Nanobody substitutions against the E9imm peptide

The starting design was a 115-residue nanobody that sat against the E9imm peptide mainly through CDR1 and CDR2, with a small contribution from CDR3. All structures and binding outcomes here were computed, and none was measured.

Target sequence: MVDAAGVGRSEAVVLVQRIMDADYAAGSEADGWLDTLEGTLGCPSGYLSDLIFWPADGELSADEVVEKALAYRPVAL

Starting nanobody: QVQLVESGGGLVQAGGSLRLSCAASGFTGNINLMAWYRQAPGKEREWVAAINFVTGEAKYADSVKGRFTISRDNAKNTVYLQMNSLKPEDTAVYYCYVKSRGEYWGQGTQVTVSA

In silico complex, binder last:
């Protein structure tokens, strides 16, 4: 249903899940994954980390996080 | 075994300062986030502050913004809560919280702010 430029949707879900599970070598590695995902999925800096670590309406699944990131729309030109 | 040890609580007059510490031990993996919650008598536990171990970002409840600062020791799984300009309304048991693969809670440390 969704296409992610440069990173496949399923790969994005896997990376988000790894961050949620604290499955990384170091925090800096996971931070780098967040930067890459935000750039690739087209959402602003900090958007993914807010969804993962500070969800407003309760914890989201990794799939839901990626879905929300892909649905992000900047303010029109 | 995973242990969270809070310290630094006590009695202080309004306008004073306290510094809480939480040391996490027994973790074999990464920690995503550490936070402080508090529970006053007759109230529900409420979130106070958190620091993200992945990004380094800190966030605060509106009631403590500008007065409390959360920080971490770069080399340890330890966080601090610097509490300045304390008010009687800040009186509560303060709990350390850790989010890793699972969730972990400390036993709490009492903070009492007298008028």
């Amino acid at each position: 249903m969704v296409d992610a430029a440069g990173v496949g949707r399923s790969e994005a879900v896997v990376l988000v899940q790894r961050i949620m599970d604290a499955d990384y070598a170091a925090g800096s590695e996971a931070d780098g994954w967040l930067d890459t995902l935000e750039g690739t999925l087209g959402c602003p800096s900090g958007y993914l980390s807010d969804l993962i670590f500070w969800p407003a309406d309760g914890e989201l699944s990794a799939d839901e996080v990626v879905e929300k990131a892909l649905a992000y729309r900047p303010v029109a030109l | 075994q995973v242990q969270l040890v809070e310290s630094g609580g006590g009695l202080v007059q309004a306008g004073g300062s306290l510094r809480l510490s939480c040391a996490a031990s027994g973790f074999t993996g990464n920690i995503n986030l550490m936070a402080w919650y508090r529970q006053a008598p007759g109230k529900e536990r409420e979130w106070v502050a958190a620091i993200n171990f992945v990004t380094g970002e800190a966030k605060y409840a509106d009631s403590v913004k500008g007065r409390f600062t959360i920080s971490r020791d770069n080399a340890k799984n330890t966080v601090y809560l610097q509490m300045n300009s304390l008010k009687p309304e800040d009186t509560a048991v303060y709990y350390c919280y850790v989010k890793s693969r699972g969730e972990y809670w400390g036993q709490g440390t009492q903070v009492t702010v007298s008028a």

Residues are numbered sequentially along each chain, not by an antibody scheme. In CDR1, N30 and I31 hydrogen-bonded to the target loop carrying A22 and Y24. N32 bonded to the backbone of the target's helical I19 and M20 and to Y24, while L33 rested against target W54. In CDR2, N52 lay against target F53 and W54, and V54 sat among target Y24, A30, D31 and F53. The binder's K59 formed a salt bridge with target D50, with the binder's like-charged E57 close by. In CDR3, R101 touched target D21. Each trial was made on the baseline, meaning the best design up to that point, and compared with it.

Trial 1. N30->K in CDR1 was predicted to bind worse. The asparagine had lain against target A22 and Y24 and hydrogen-bonded to their backbone. The lysine variant could not be placed reliably, so its contacts are unknown. Losing those bonds may have loosened the loop in this sequence context.

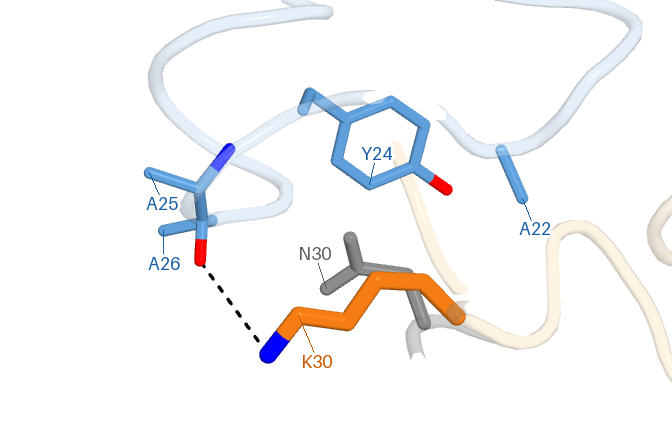
N30->K beside target A22, Y24, A25 and A26, with the old side chain gray, the new one orange and the target's residues blue. In every panel, a dashed line is a polar contact in that particular model; only those that persist from model to model count as bonds in the text.

Trial 2. L33->A with N52->H ranked far lower. The binder's L33 had touched target W54, and N52 had touched both F53 and W54. No dependable binding geometry emerged for the variant. Alanine removes hydrophobic surface and histidine adds a ring beside the same aromatic pair, so either could have been responsible.

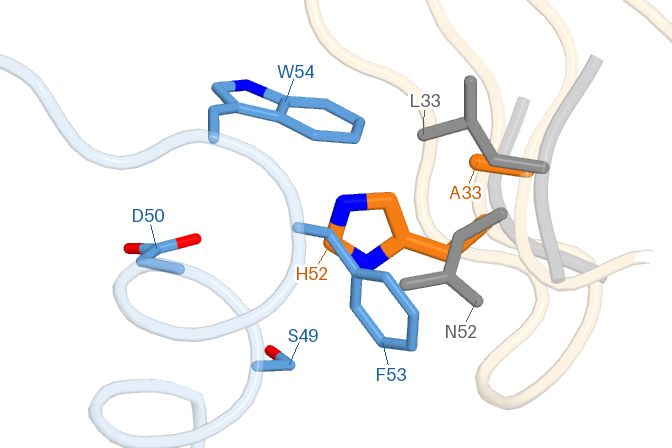
N52->H and L33->A near target S49, D50, F53 and W54.

Trial 3. R101->N in CDR3 ranked about level, and the baseline was kept. Arginine had rested against target D21, whereas the shorter, neutral asparagine only grazed D21 and A22. That contact apparently contributed little.

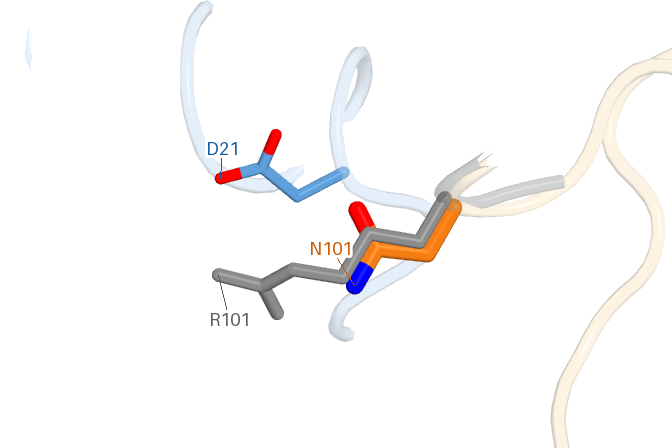
R101->N with target D21.

Trial 4. N30->R, K59->F and K99->R together were predicted to bind far worse. In the baseline, N30 bonded to the target's A22 and Y24 backbone, K59 paired with target D50 and touched W54, and K99 brushed target E59. The variant's placement was uncertain. Phenylalanine cannot form a salt bridge, a plausible cost, but the three effects could not be separated.

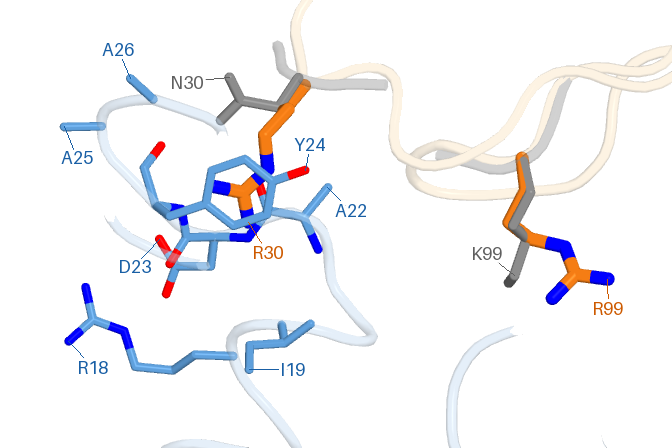
K99->R and N30->R, with the variant laid onto the earlier design's pose, near target residues including A22, D23 and Y24.

Trial 5. The combination of N30->R, F53->G and V54->A ranked far lower. Besides replacing the hydrogen-bonding N30, it shrank two CDR2 side chains. The binder's F53 had only skimmed target G27, but V54 had filled the space among target Y24, A30, D31 and F53. Alanine would fill less of it, and glycine could loosen the loop. With no trustworthy model of the complex, these remained guesses.

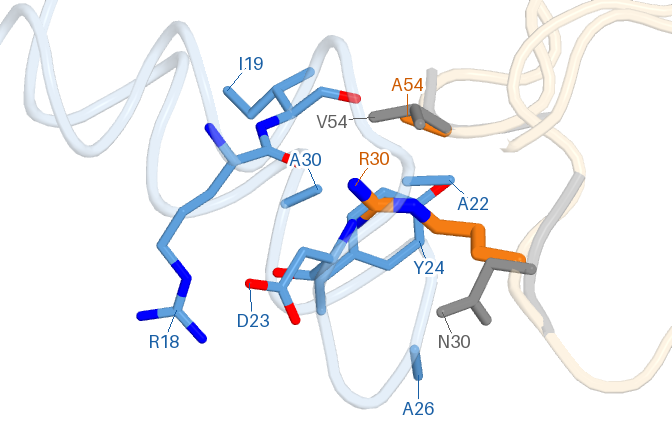
N30->R and V54->A, with the variant laid onto the earlier design's pose, near target residues including A22, Y24, A26 and A30.

Trial 6. I31->V left predicted binding essentially unchanged and was not carried forward. I31 had hydrogen-bonded to target Y24 through its own backbone, while valine kept only a faint contact with Y24. The two side chains are both branched and hydrophobic, which may explain why the swap was tolerated.

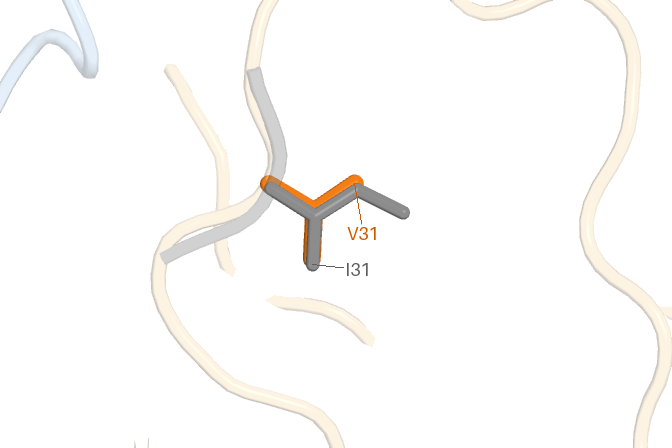
I31->V, with no target residue close enough to be drawn.

Trial 7. With N32->V, the design was predicted to bind worse. The asparagine had hydrogen-bonded to the backbone of target I19 and M20 and to Y24, while nestling against A22 and F53. The valine variant gave no reliable placement. Valine is similar in size but has no polar group, which suggested that the amide mattered.

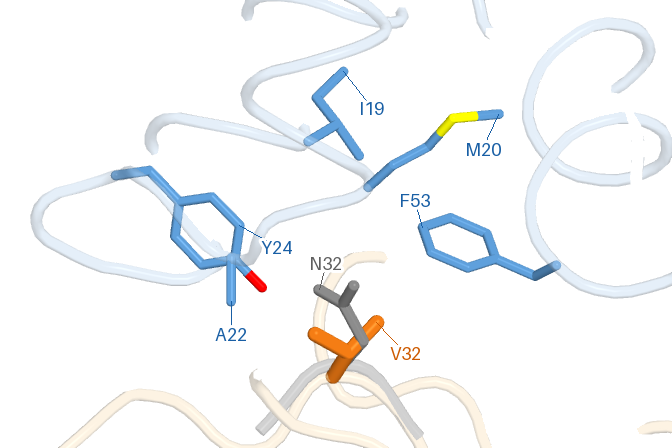
N32->V among target I19, M20, A22, Y24 and F53.

Trial 8. K59->R in CDR2 was predicted to bind better and became the baseline. Like lysine, arginine formed a salt bridge with target D50 and lay against W54. Elsewhere, the binder's R101 drew back from target D21. The contacts alone did not explain the gain, although arginine's flat guanidinium group is well suited to meeting both a carboxylate and an aromatic ring.

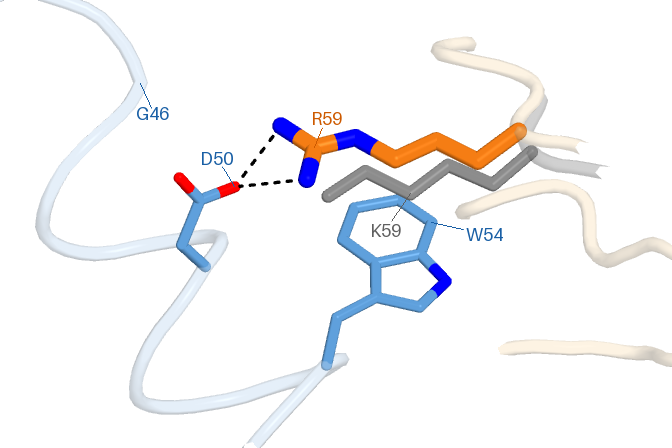
K59->R near target G46, D50 and W54.

Trial 9. L33->W paired with E57->F ranked far lower. Both original side chains touched target W54 in this baseline, and the variant could not be positioned with confidence. Two large rings may have crowded that tryptophan. Removing the binder's negative charge near target D50 evidently did not rescue the pair.

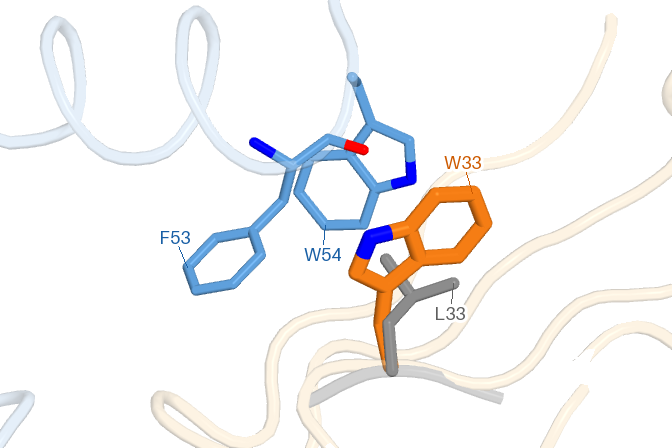
L33->W beside target F53 and W54.

Trial 10. N32->L was predicted to bind worse. Leucine occupied the site, touching target M20, A22, Y24 and F53, but the asparagine's hydrogen bonds to I19, M20 and Y24 were gone. Together with the valine result, this implied that hydrophobic contact could not replace polar bonding here.

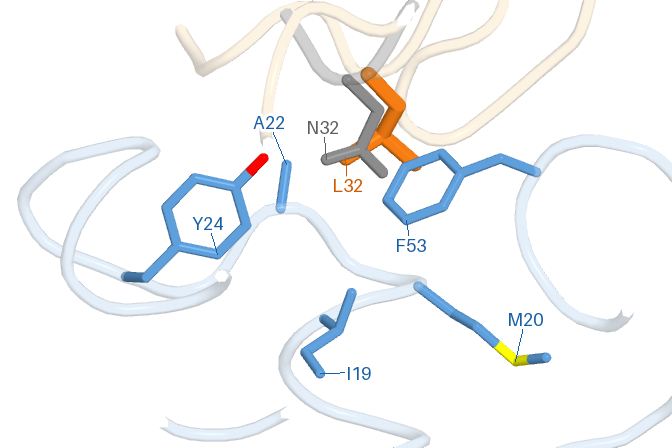
N32->L among target I19, M20, A22, Y24 and F53.

Trial 11. N52->F ranked below the baseline. Asparagine had touched target F53 and W54, whereas phenylalanine touched S49 and F53. The binder's W47 gained a contact with target W54, but V54 lost target F53 and R59 lost target W54. The larger ring seemed to displace its CDR2 neighbours from the aromatic pair.

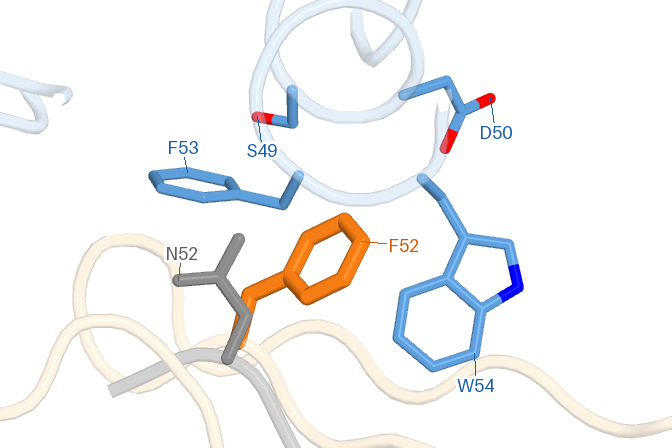
N52->F near target S49, D50, F53 and W54.

Trial 12. A50->G with V54->I made no clear difference to the ranking, so the baseline stood. Glycine kept only a trace of alanine's contact with target W54. Isoleucine met the same target residues as valine: Y24, A30, D31 and F53. That site seemed to accept a slightly larger aliphatic group, though opposing effects could have cancelled.

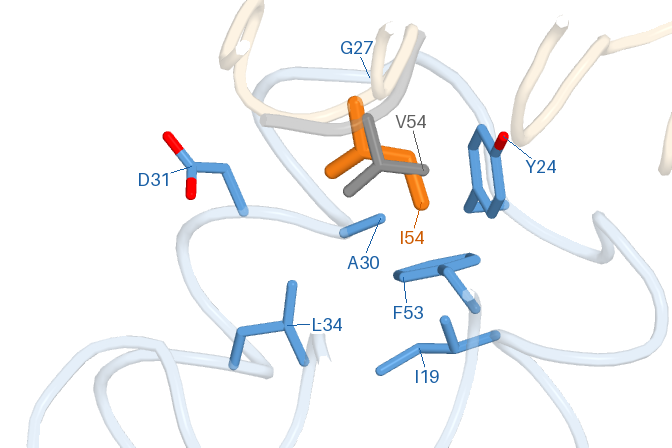
V54->I with surrounding target residues including Y24, A30, D31 and F53.

Trial 13. L33->F was predicted to bind worse. The contact at this position moved from target W54 to target F53, and the binder's R101 returned to target D21. A rigid ring may have been unable to reach F53 while keeping leucine's hold on W54.

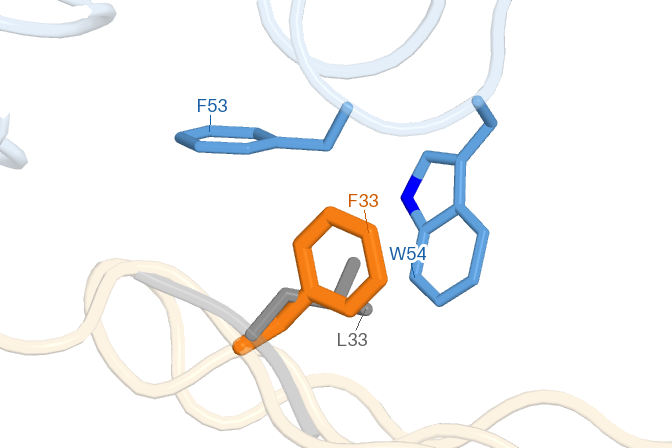
L33->F beside target F53 and W54.

Trial 14. L33->M with R101->K ranked higher, and both were carried into the baseline. Methionine reached target F53 and W54, where leucine had reached only W54. Lysine settled against target D21, which arginine had only grazed, and the binder's E57 gained a hydrogen bond to target W54. A flexible, unbranched side chain plausibly fitted the two rings better, but neither substitution was tested alone.

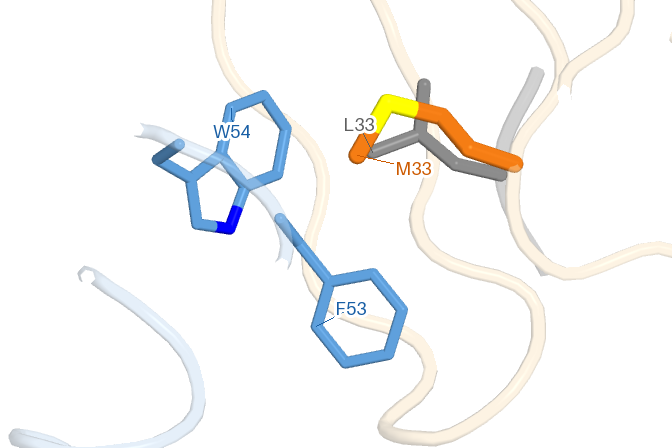
L33->M beside target F53 and W54.

Trial 15. G29->T, N30->K and G56->N together were predicted to bind better and formed the new baseline. Threonine touched target A22, where glycine had made no steady contact. K30 retained contact with target A22 and Y24, bonded backbone to backbone with A22, and extended to A25, hydrogen-bonding to its backbone in place of Y24's. Position 56 had no lasting target contact before or after. N30->K alone had ranked lower in trial 1, so its effect may have depended on T29 or other changes, or the accompanying substitutions may have outweighed a cost.

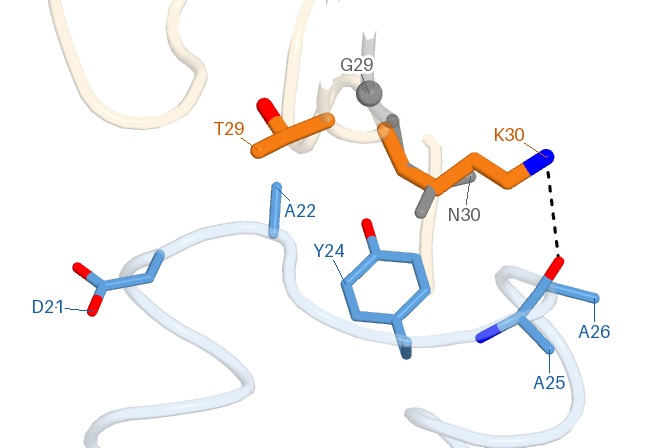
N30->K and G29->T along target D21, A22, Y24, A25 and A26.

Trial 16. T29->L, N32->A and A50->I together ranked far lower. In the baseline, T29 touched target A22, N32 bonded to target I19, M20 and Y24, and A50 touched target W54. The variant's binding geometry was unresolved. Losing the N32 amide fitted the earlier results at that position, but extra bulk at 29 or 50 could also have contributed.

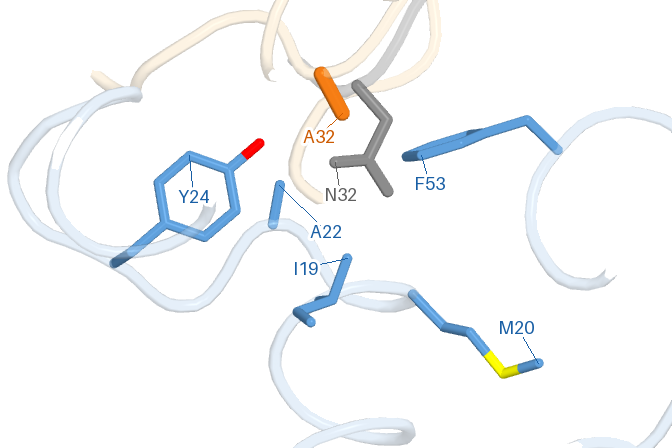
N32->A among target I19, M20, A22, Y24 and F53.

Trial 17. I31->Y was predicted to bind worse. The backbone hydrogen bond to target Y24 gave way to glancing contacts with A22 and Y24. The binder's T29 also lost target A22, and K30 lost its backbone bond to A22 and its contact with Y24. Unlike valine, the large ring appeared to unseat this stretch of CDR1.

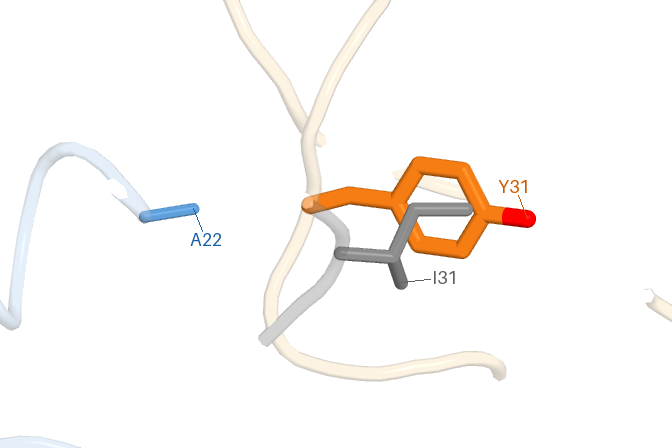
I31->Y with target A22.

The best design overall came from trial 15 and carried G29->T, N30->K, L33->M, G56->N, K59->R and R101->K. It ranked far higher than the start, and its predicted interface was moderately confident. That model also showed a salt bridge between the binder's K99 and target E59.

Final nanobody: QVQLVESGGGLVQAGGSLRLSCAASGFTTKINMMAWYRQAPGKEREWVAAINFVTNEARYADSVKGRFTISRDNAKNTVYLQMNSLKPEDTAVYYCYVKSKGEYWGQGTQVTVSA

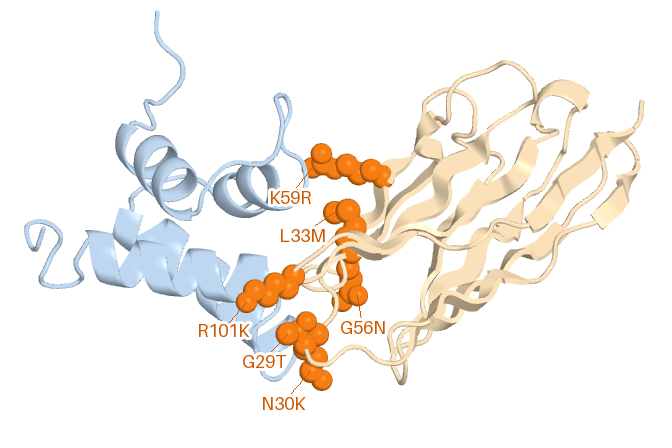
The whole final complex, with the target pale blue, the binder pale orange and the side chains that differ from the start as orange spheres.

Against this target, the predictions favored a CDR1 that hydrogen-bonds along the target's I19 to A25 stretch. Binder position 32 did best as asparagine, and position 31 suited isoleucine or valine. T29 and K30 were supported only as part of a combination. Around target F53 and W54, the predictions favored a flexible hydrophobic residue at binder position 33 (methionine, tested alongside K101), a compact asparagine at 52, and valine or possibly isoleucine at 54. Arginine at binder position 59, facing target D50 and W54, was the only substitution predicted to improve binding on its own. The changes to avoid were hydrophobic replacements for N32 and aromatic rings at binder positions 31, 33 and 52, even though the target surface there was itself aromatic.